Mutating a minibinder against a Mycobacteroides abscessus transposase

The starting design was a 92-residue minibinder of helices and strands, and it had no well-defined place on its target, an IS200/IS605 family transposase from Mycobacteroides abscessus (possibly just one domain). All structures and binding effects here came from computed models of the interface, and none was measured.

Target sequence: MDVRTAGPVVYSLQVQLIFTLKHRRGVFTQELLDRCEQVIGAICRIYGSELREFHGSADHVRLVVHHPPTVAISRLANNIQVISARRLRQEFPEHNLWSPSYFAATCGEPLATMAEYVEQHRRQRPP

Starting binder sequence: RDELFRLLREFLDDDVDDDEVEDAVRLLRIALRIVGPGARIVVVGPNYAIAVRIEGGTVVEPPRFEARPYDPDSPLARRLLEALREEYARRQ

Each design was made from the best so far, the incumbent, and compared with it.

The first design changed binder Val42 to Leu in the first strand and Glu66 to Leu in a loop, with no predicted consequence for complex formation. Neither version docked convincingly, so there were no reliable contacts to interpret. The starting design remained the incumbent.

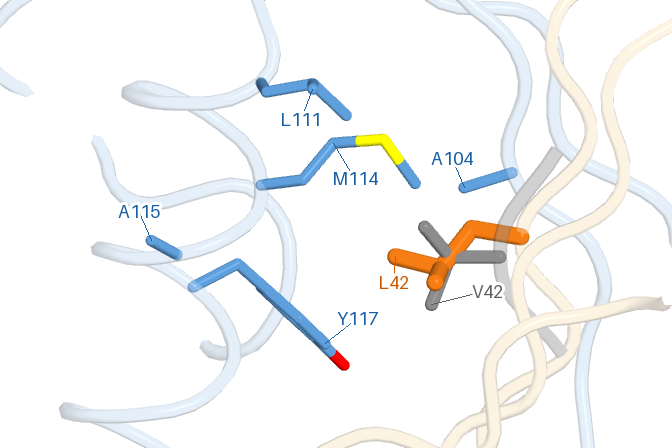
Val42 to Leu with target Ala104, Met114 and Tyr117, showing the old side chain in gray, the new in orange and target residues in blue. Each close-up shows one of several predicted models, with close polar atoms joined by dashes; the text goes by what most predictions agree on, which may be fewer bonds.

Next came Arg26 to Gln and Ile30 to Thr, both in the binder's second helix, and predicted binding moved downward. The pair removed a positive charge and some hydrophobic surface, but with the placement still uncertain, the loss could not be traced to any contact. Both were dropped.

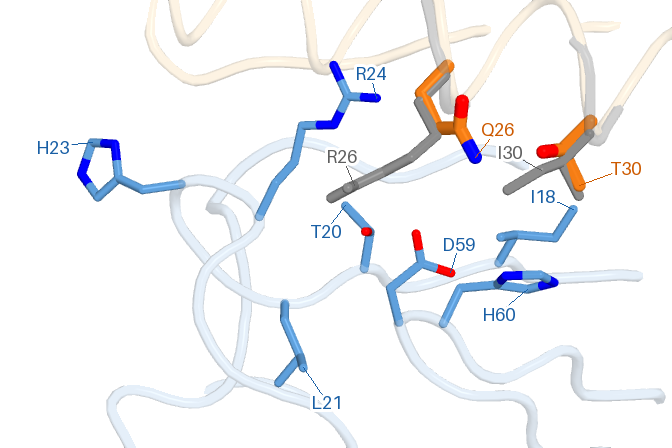
Arg26 to Gln and Ile30 to Thr with target Ile18, Thr20, Arg24 and His60.

When Asp23 to Asn in that helix was combined with Ala39 to Ser and Arg40 to Ser in the first strand, predicted binding went up. A defined pose appeared. Asn23 hydrogen-bonded to target Thr20 and Ser99, Ser39 grazed Thr106 and Cys107, and Ser40 made a backbone-to-backbone hydrogen bond with Thr106, the kind that joins strands into a sheet. Shedding the long arginine may have let the strands approach, though no mutation could be credited alone. This became the incumbent.

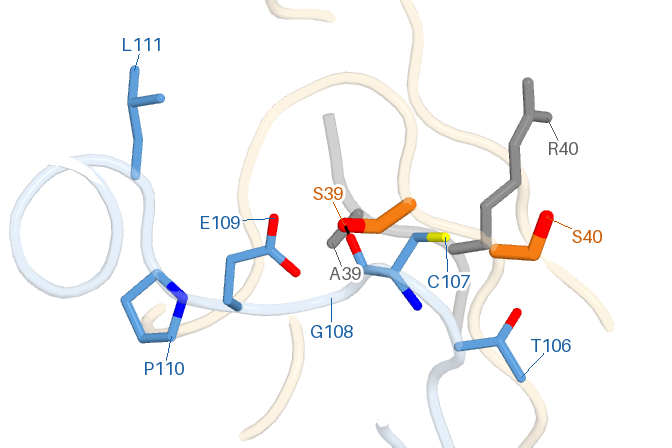
Arg40 to Ser and Ala39 to Ser with target Thr106 through Leu111.

With Ile34 to Asn, Gly38 to Asp, Ile41 to Met and Val42 to Ala made together, the binder was expected to bind better. In the second helix, Ile34 had rested against target Ile18 and Arg62. Asn34 stayed against Arg62, hydrogen-bonded to it and added a backbone-mediated bond with Gln16, so a polar group seemed to suit this spot. On the strand, Met41 kept isoleucine's contact with target Phe103 and also reached Ala105, while Ala42 preserved the backbone bond to Ala104. In the loop, Asp38 lost glycine's faint touch on target Cys107. The mutations were carried forward as a group.

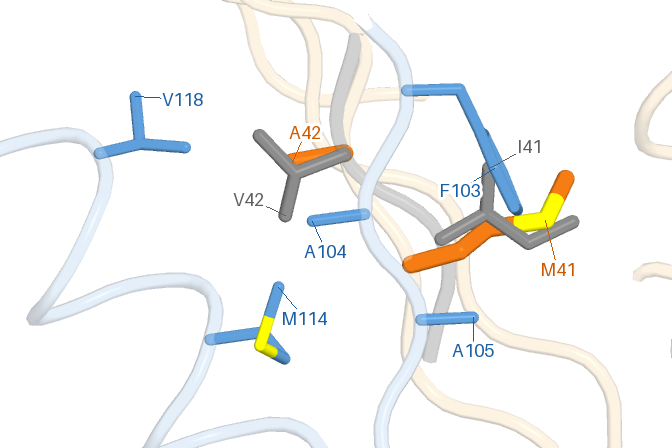
Val42 to Ala and Ile41 to Met with target Phe103, Ala104 and Ala105, the old binder laid onto the new pose.

The following design combined Ser40 to Thr with three reversions, Asn23 to Asp, Met41 to Ile and Ala42 to Val, and it impaired predicted binding. Asn23 had bonded to target Thr20, Ser99 and Ser101, whereas Asp23 held only Ser99, perhaps because a carboxylate cannot donate hydrogen bonds as an amide can. Ile41 lost target Ala105, and Thr40 traded contact with Leu111 for Glu109. The backbone pairing survived, and binder Tyr48 and Glu61 found new contacts while Glu66 lost its bond to target His121. The blame could not be divided, and the incumbent stayed.

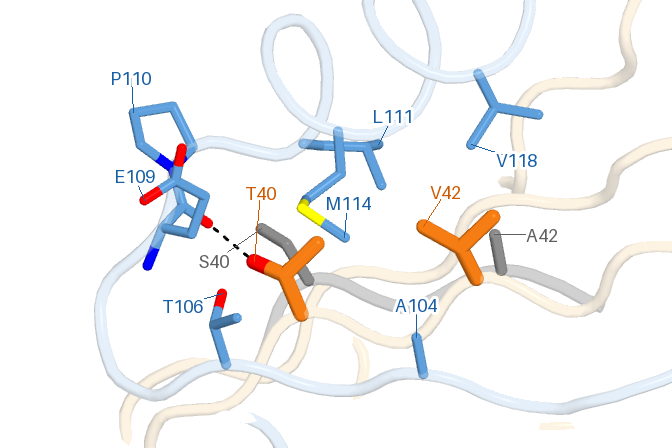
Ser40 to Thr and Ala42 to Val with target Ala104, Thr106, Glu109 and Met114.

With Ala67 to Gly, predicted binding held steady. This binder loop residue had only brushed Glu119 and Arg122 on the target's helix, and glycine still brushed Arg122. The methyl group apparently contributed little, and the mutation was not kept.

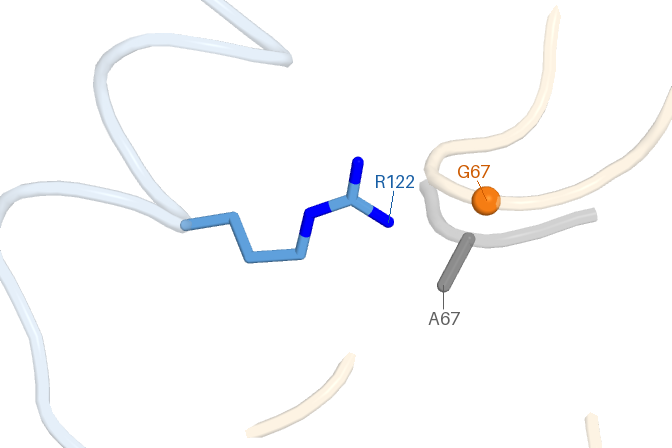
Ala67 to Gly with target Arg122.

For Ser39 to Thr and Phe65 to Arg, the predicted consequence was a gain. On the strand, Thr39 lightly touched target Ala105 and Thr106, where serine had touched only Thr106. Loop position 65 had no lasting target contact either way, and binder Ser40 and Glu66 lost contacts with target Leu111 and His121, respectively. The contacts therefore did not explain the gain, although threonine generally favors strands and arginine tolerates solvent better than phenylalanine. Both mutations entered the incumbent.

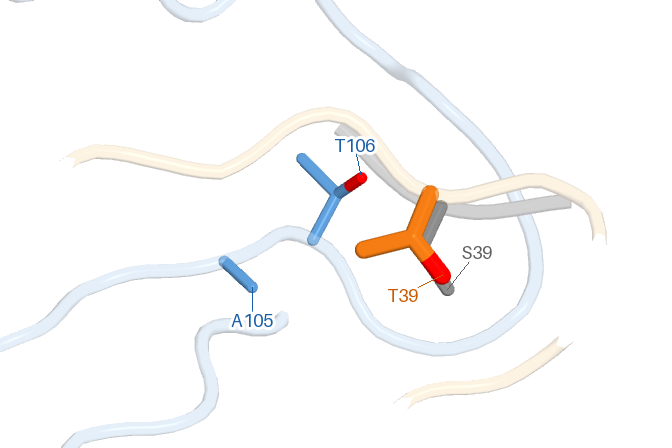
Ser39 to Thr with target Ala105 and Thr106.

Ala42 to Val was then tried alone, and predicted binding moved in neither direction. Valine kept the backbone bond to target Ala104 and added side-chain contact with Ala104 and Tyr117. The backbone seemed to matter more here than the choice between these side chains, which also suggested that valine had not driven the earlier loss in the group of reversions. Alanine stayed.

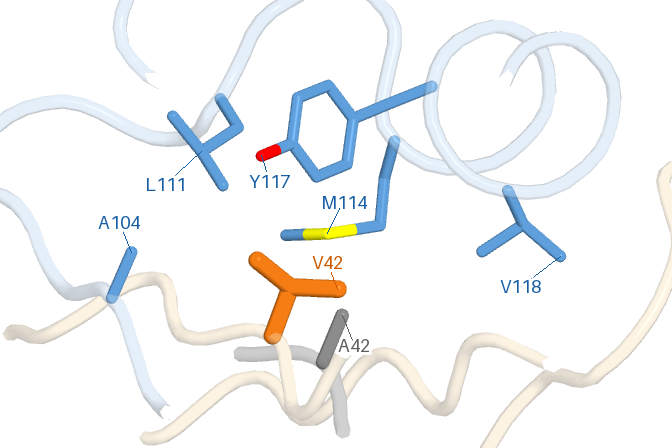
Ala42 to Val with target Ala104, Met114 and Tyr117.

When Ser40 was changed to Tyr, predicted binding fell sharply. The backbone bond to target Thr106 disappeared and the binder shifted, leaving tyrosine only skimming Ala104, Ala105 and Thr106. Serine and threonine had both allowed that bond, and the designs with arginine had never docked reliably, so there was probably room only for a small side chain. The incumbent kept serine.

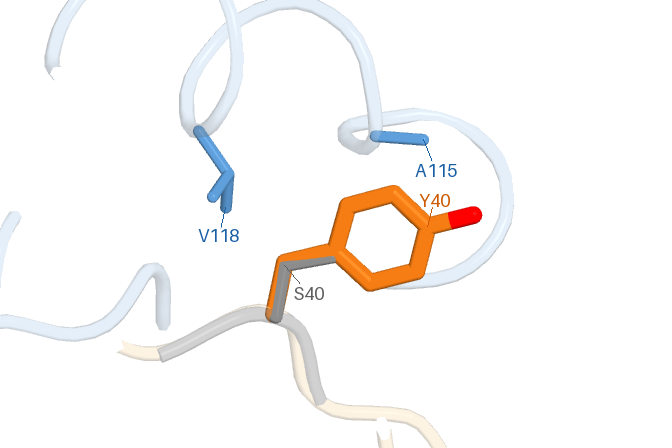
Ser40 to Tyr with target Ala115 and Val118, the old binder laid onto the new pose.

With Ala51 to Leu in its second strand, the binder was expected to bind better. Alanine had made no consistent target contact, but leucine reached Leu111 and Ala115 on the target's helix, plausibly filling a gap beside that hydrophobic surface. Binder Ser40 also gained hydrogen bonds to the backbone of target Glu109 and Leu111 and settled against Leu111. Leu51 was carried forward.

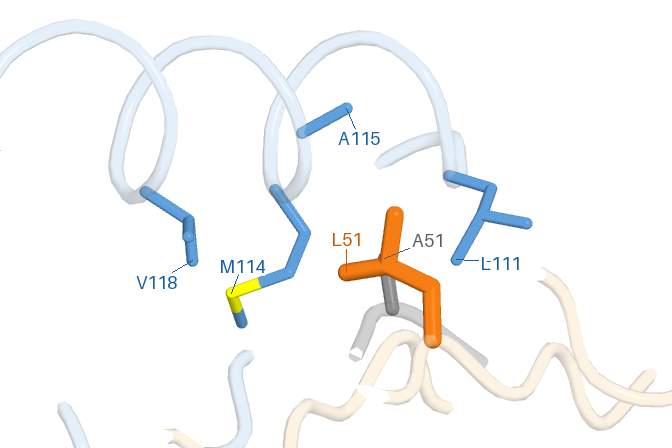
Ala51 to Leu with target Leu111, Met114, Ala115 and Val118.

Ala31 to Val, in the second helix, severely impaired predicted binding. Alanine had sat against target Phe103, and with valine the binder no longer had a dependable pose. A branched side chain may have been too bulky against the ring, and valine is also less at home in a helix. It was discarded.

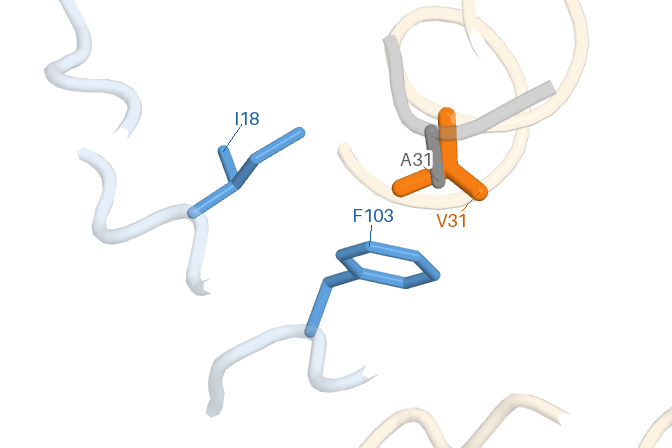
Ala31 to Val with target Ile18 and Phe103.

With Glu66 to Trp, predicted binding was essentially unchanged. The loop glutamate had formed a salt bridge with target Arg122 but also lay near the similarly charged Glu119. Tryptophan gave up both the attraction and the repulsion and lay across Val118, Glu119 and Arg122. These effects may have canceled, and glutamate was retained.

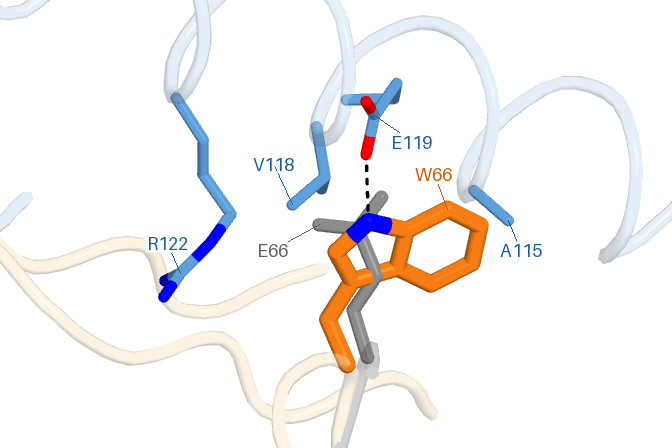
Glu66 to Trp with target Val118, Glu119 and Arg122.

Arg64 to Ser, in the same loop, made no predicted difference to complex formation. Both residues made only glancing contact with target Leu111, so arginine's length and charge seemed dispensable. The incumbent was unchanged.

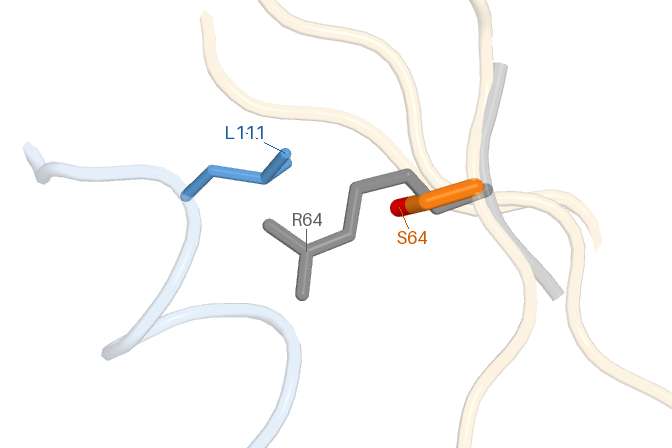
Arg64 to Ser with target Leu111.

Another design carried Leu27 to Ile, Asn34 to Asp, Arg53 to His and Glu66 to Arg, and predicted binding headed downward. In the helix, Ile27 kept target Ser101 and Tyr102 and gained Phe103, but lost Ile18 and Thr20. Asp34 still lay against Arg62 yet, despite its complementary charge, lost the hydrogen bonds to Arg62 and Gln16. On the second strand, His53 gave up arginine's bond to the target Glu109 backbone and its contact with Leu111. Arg66 left the target, possibly repelled by Arg122. Binder Asp38, Ser40 and Val44 also lost contacts. No single cause was isolated, and none of the mutations was kept.

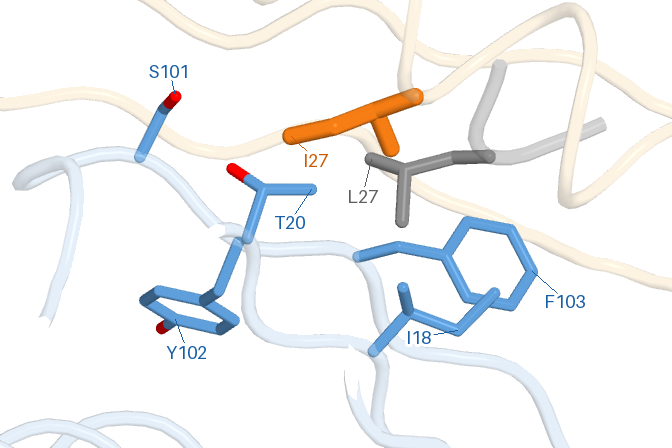
Leu27 to Ile with target Ile18, Thr20, Ser101, Tyr102 and Phe103.

When Leu32 in the second helix was changed to Phe, predicted binding rose. Neither residue made lasting contact with the target, so the contacts offered no explanation. The ring might have steadied the binder's own fold, but that was only a guess. This became the incumbent.

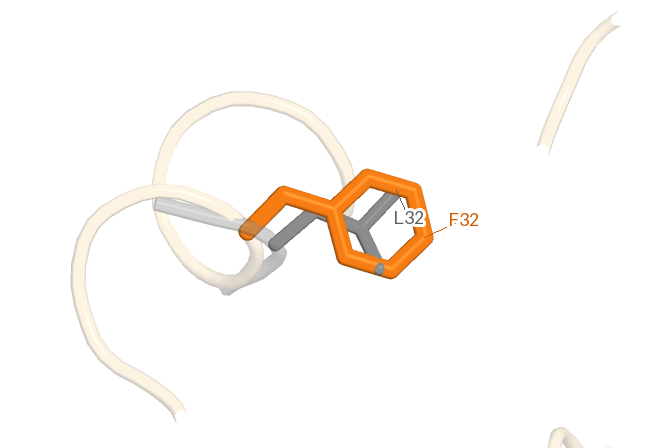
Leu32 to Phe, with no target residue near enough to draw.

With Ala31 to Val made on this new incumbent, the binder was expected to bind far worse. This time a pose survived and valine touched target Phe103, but binder Leu27 lost its own contact with that ring. The repeated loss suggested that the helix needed to lie very close here, and alanine stayed.

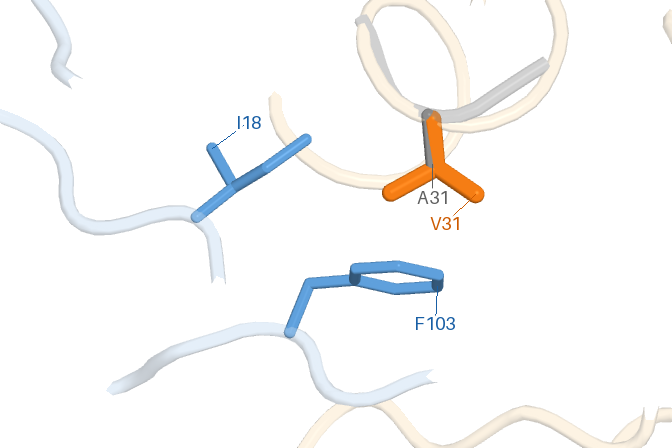
Ala31 to Val on the Phe32 background, with target Ile18 and Phe103.

The best design overall was the one that introduced Phe32, with a confidently modelled interface and far better predicted binding than the start. It also carried Asn23, Asn34, Asp38, Thr39, Ser40, Met41, Ala42, Leu51 and Arg65.

Final binder sequence: RDELFRLLREFLDDDVDDDEVENAVRLLRIAFRNVGPDTSMAVVGPNYAILVRIEGGTVVEPPRREARPYDPDSPLARRLLEALREEYARRQ

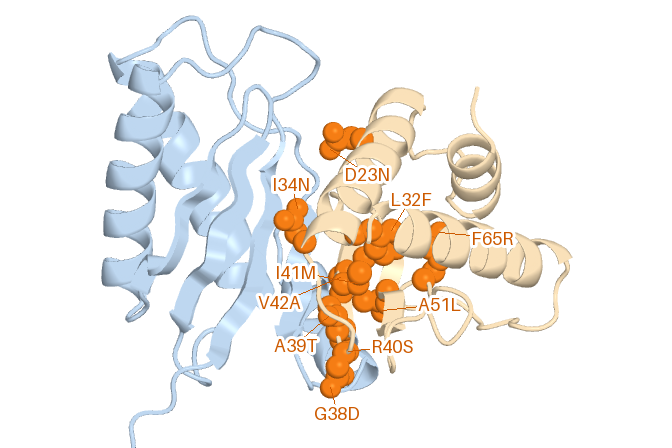
The whole final complex, with the target pale blue, the binder pale orange and side chains that differ from the start as orange spheres.

For this target, the predictions favored a binder strand whose positions 40, 42 and 44 paired through the backbone with target Thr106, Ala104 and Tyr102. Position 40 did best with a small serine, while 42 accepted alanine or valine. Beside the strand, binder Leu27, Ala31, Val35 and Met41 formed a hydrophobic cover over target Phe103, and Ile30 met Ile18. Leucine at 51 improved on alanine, reaching target Leu111 and Ala115.

At the polar margins, the favored designs had asparagine at 23 and 34, bonding to target Thr20 and to Gln16 and Arg62, and arginine at 53, bonding to the Glu109 backbone, though these were tested only in groups. Binder positions 64, 66 and 67 tolerated the single changes tried, and Phe32 helped without a direct contact. The predictions argued most strongly against added bulk where the proteins lay close: tyrosine at 40, and even valine at 31.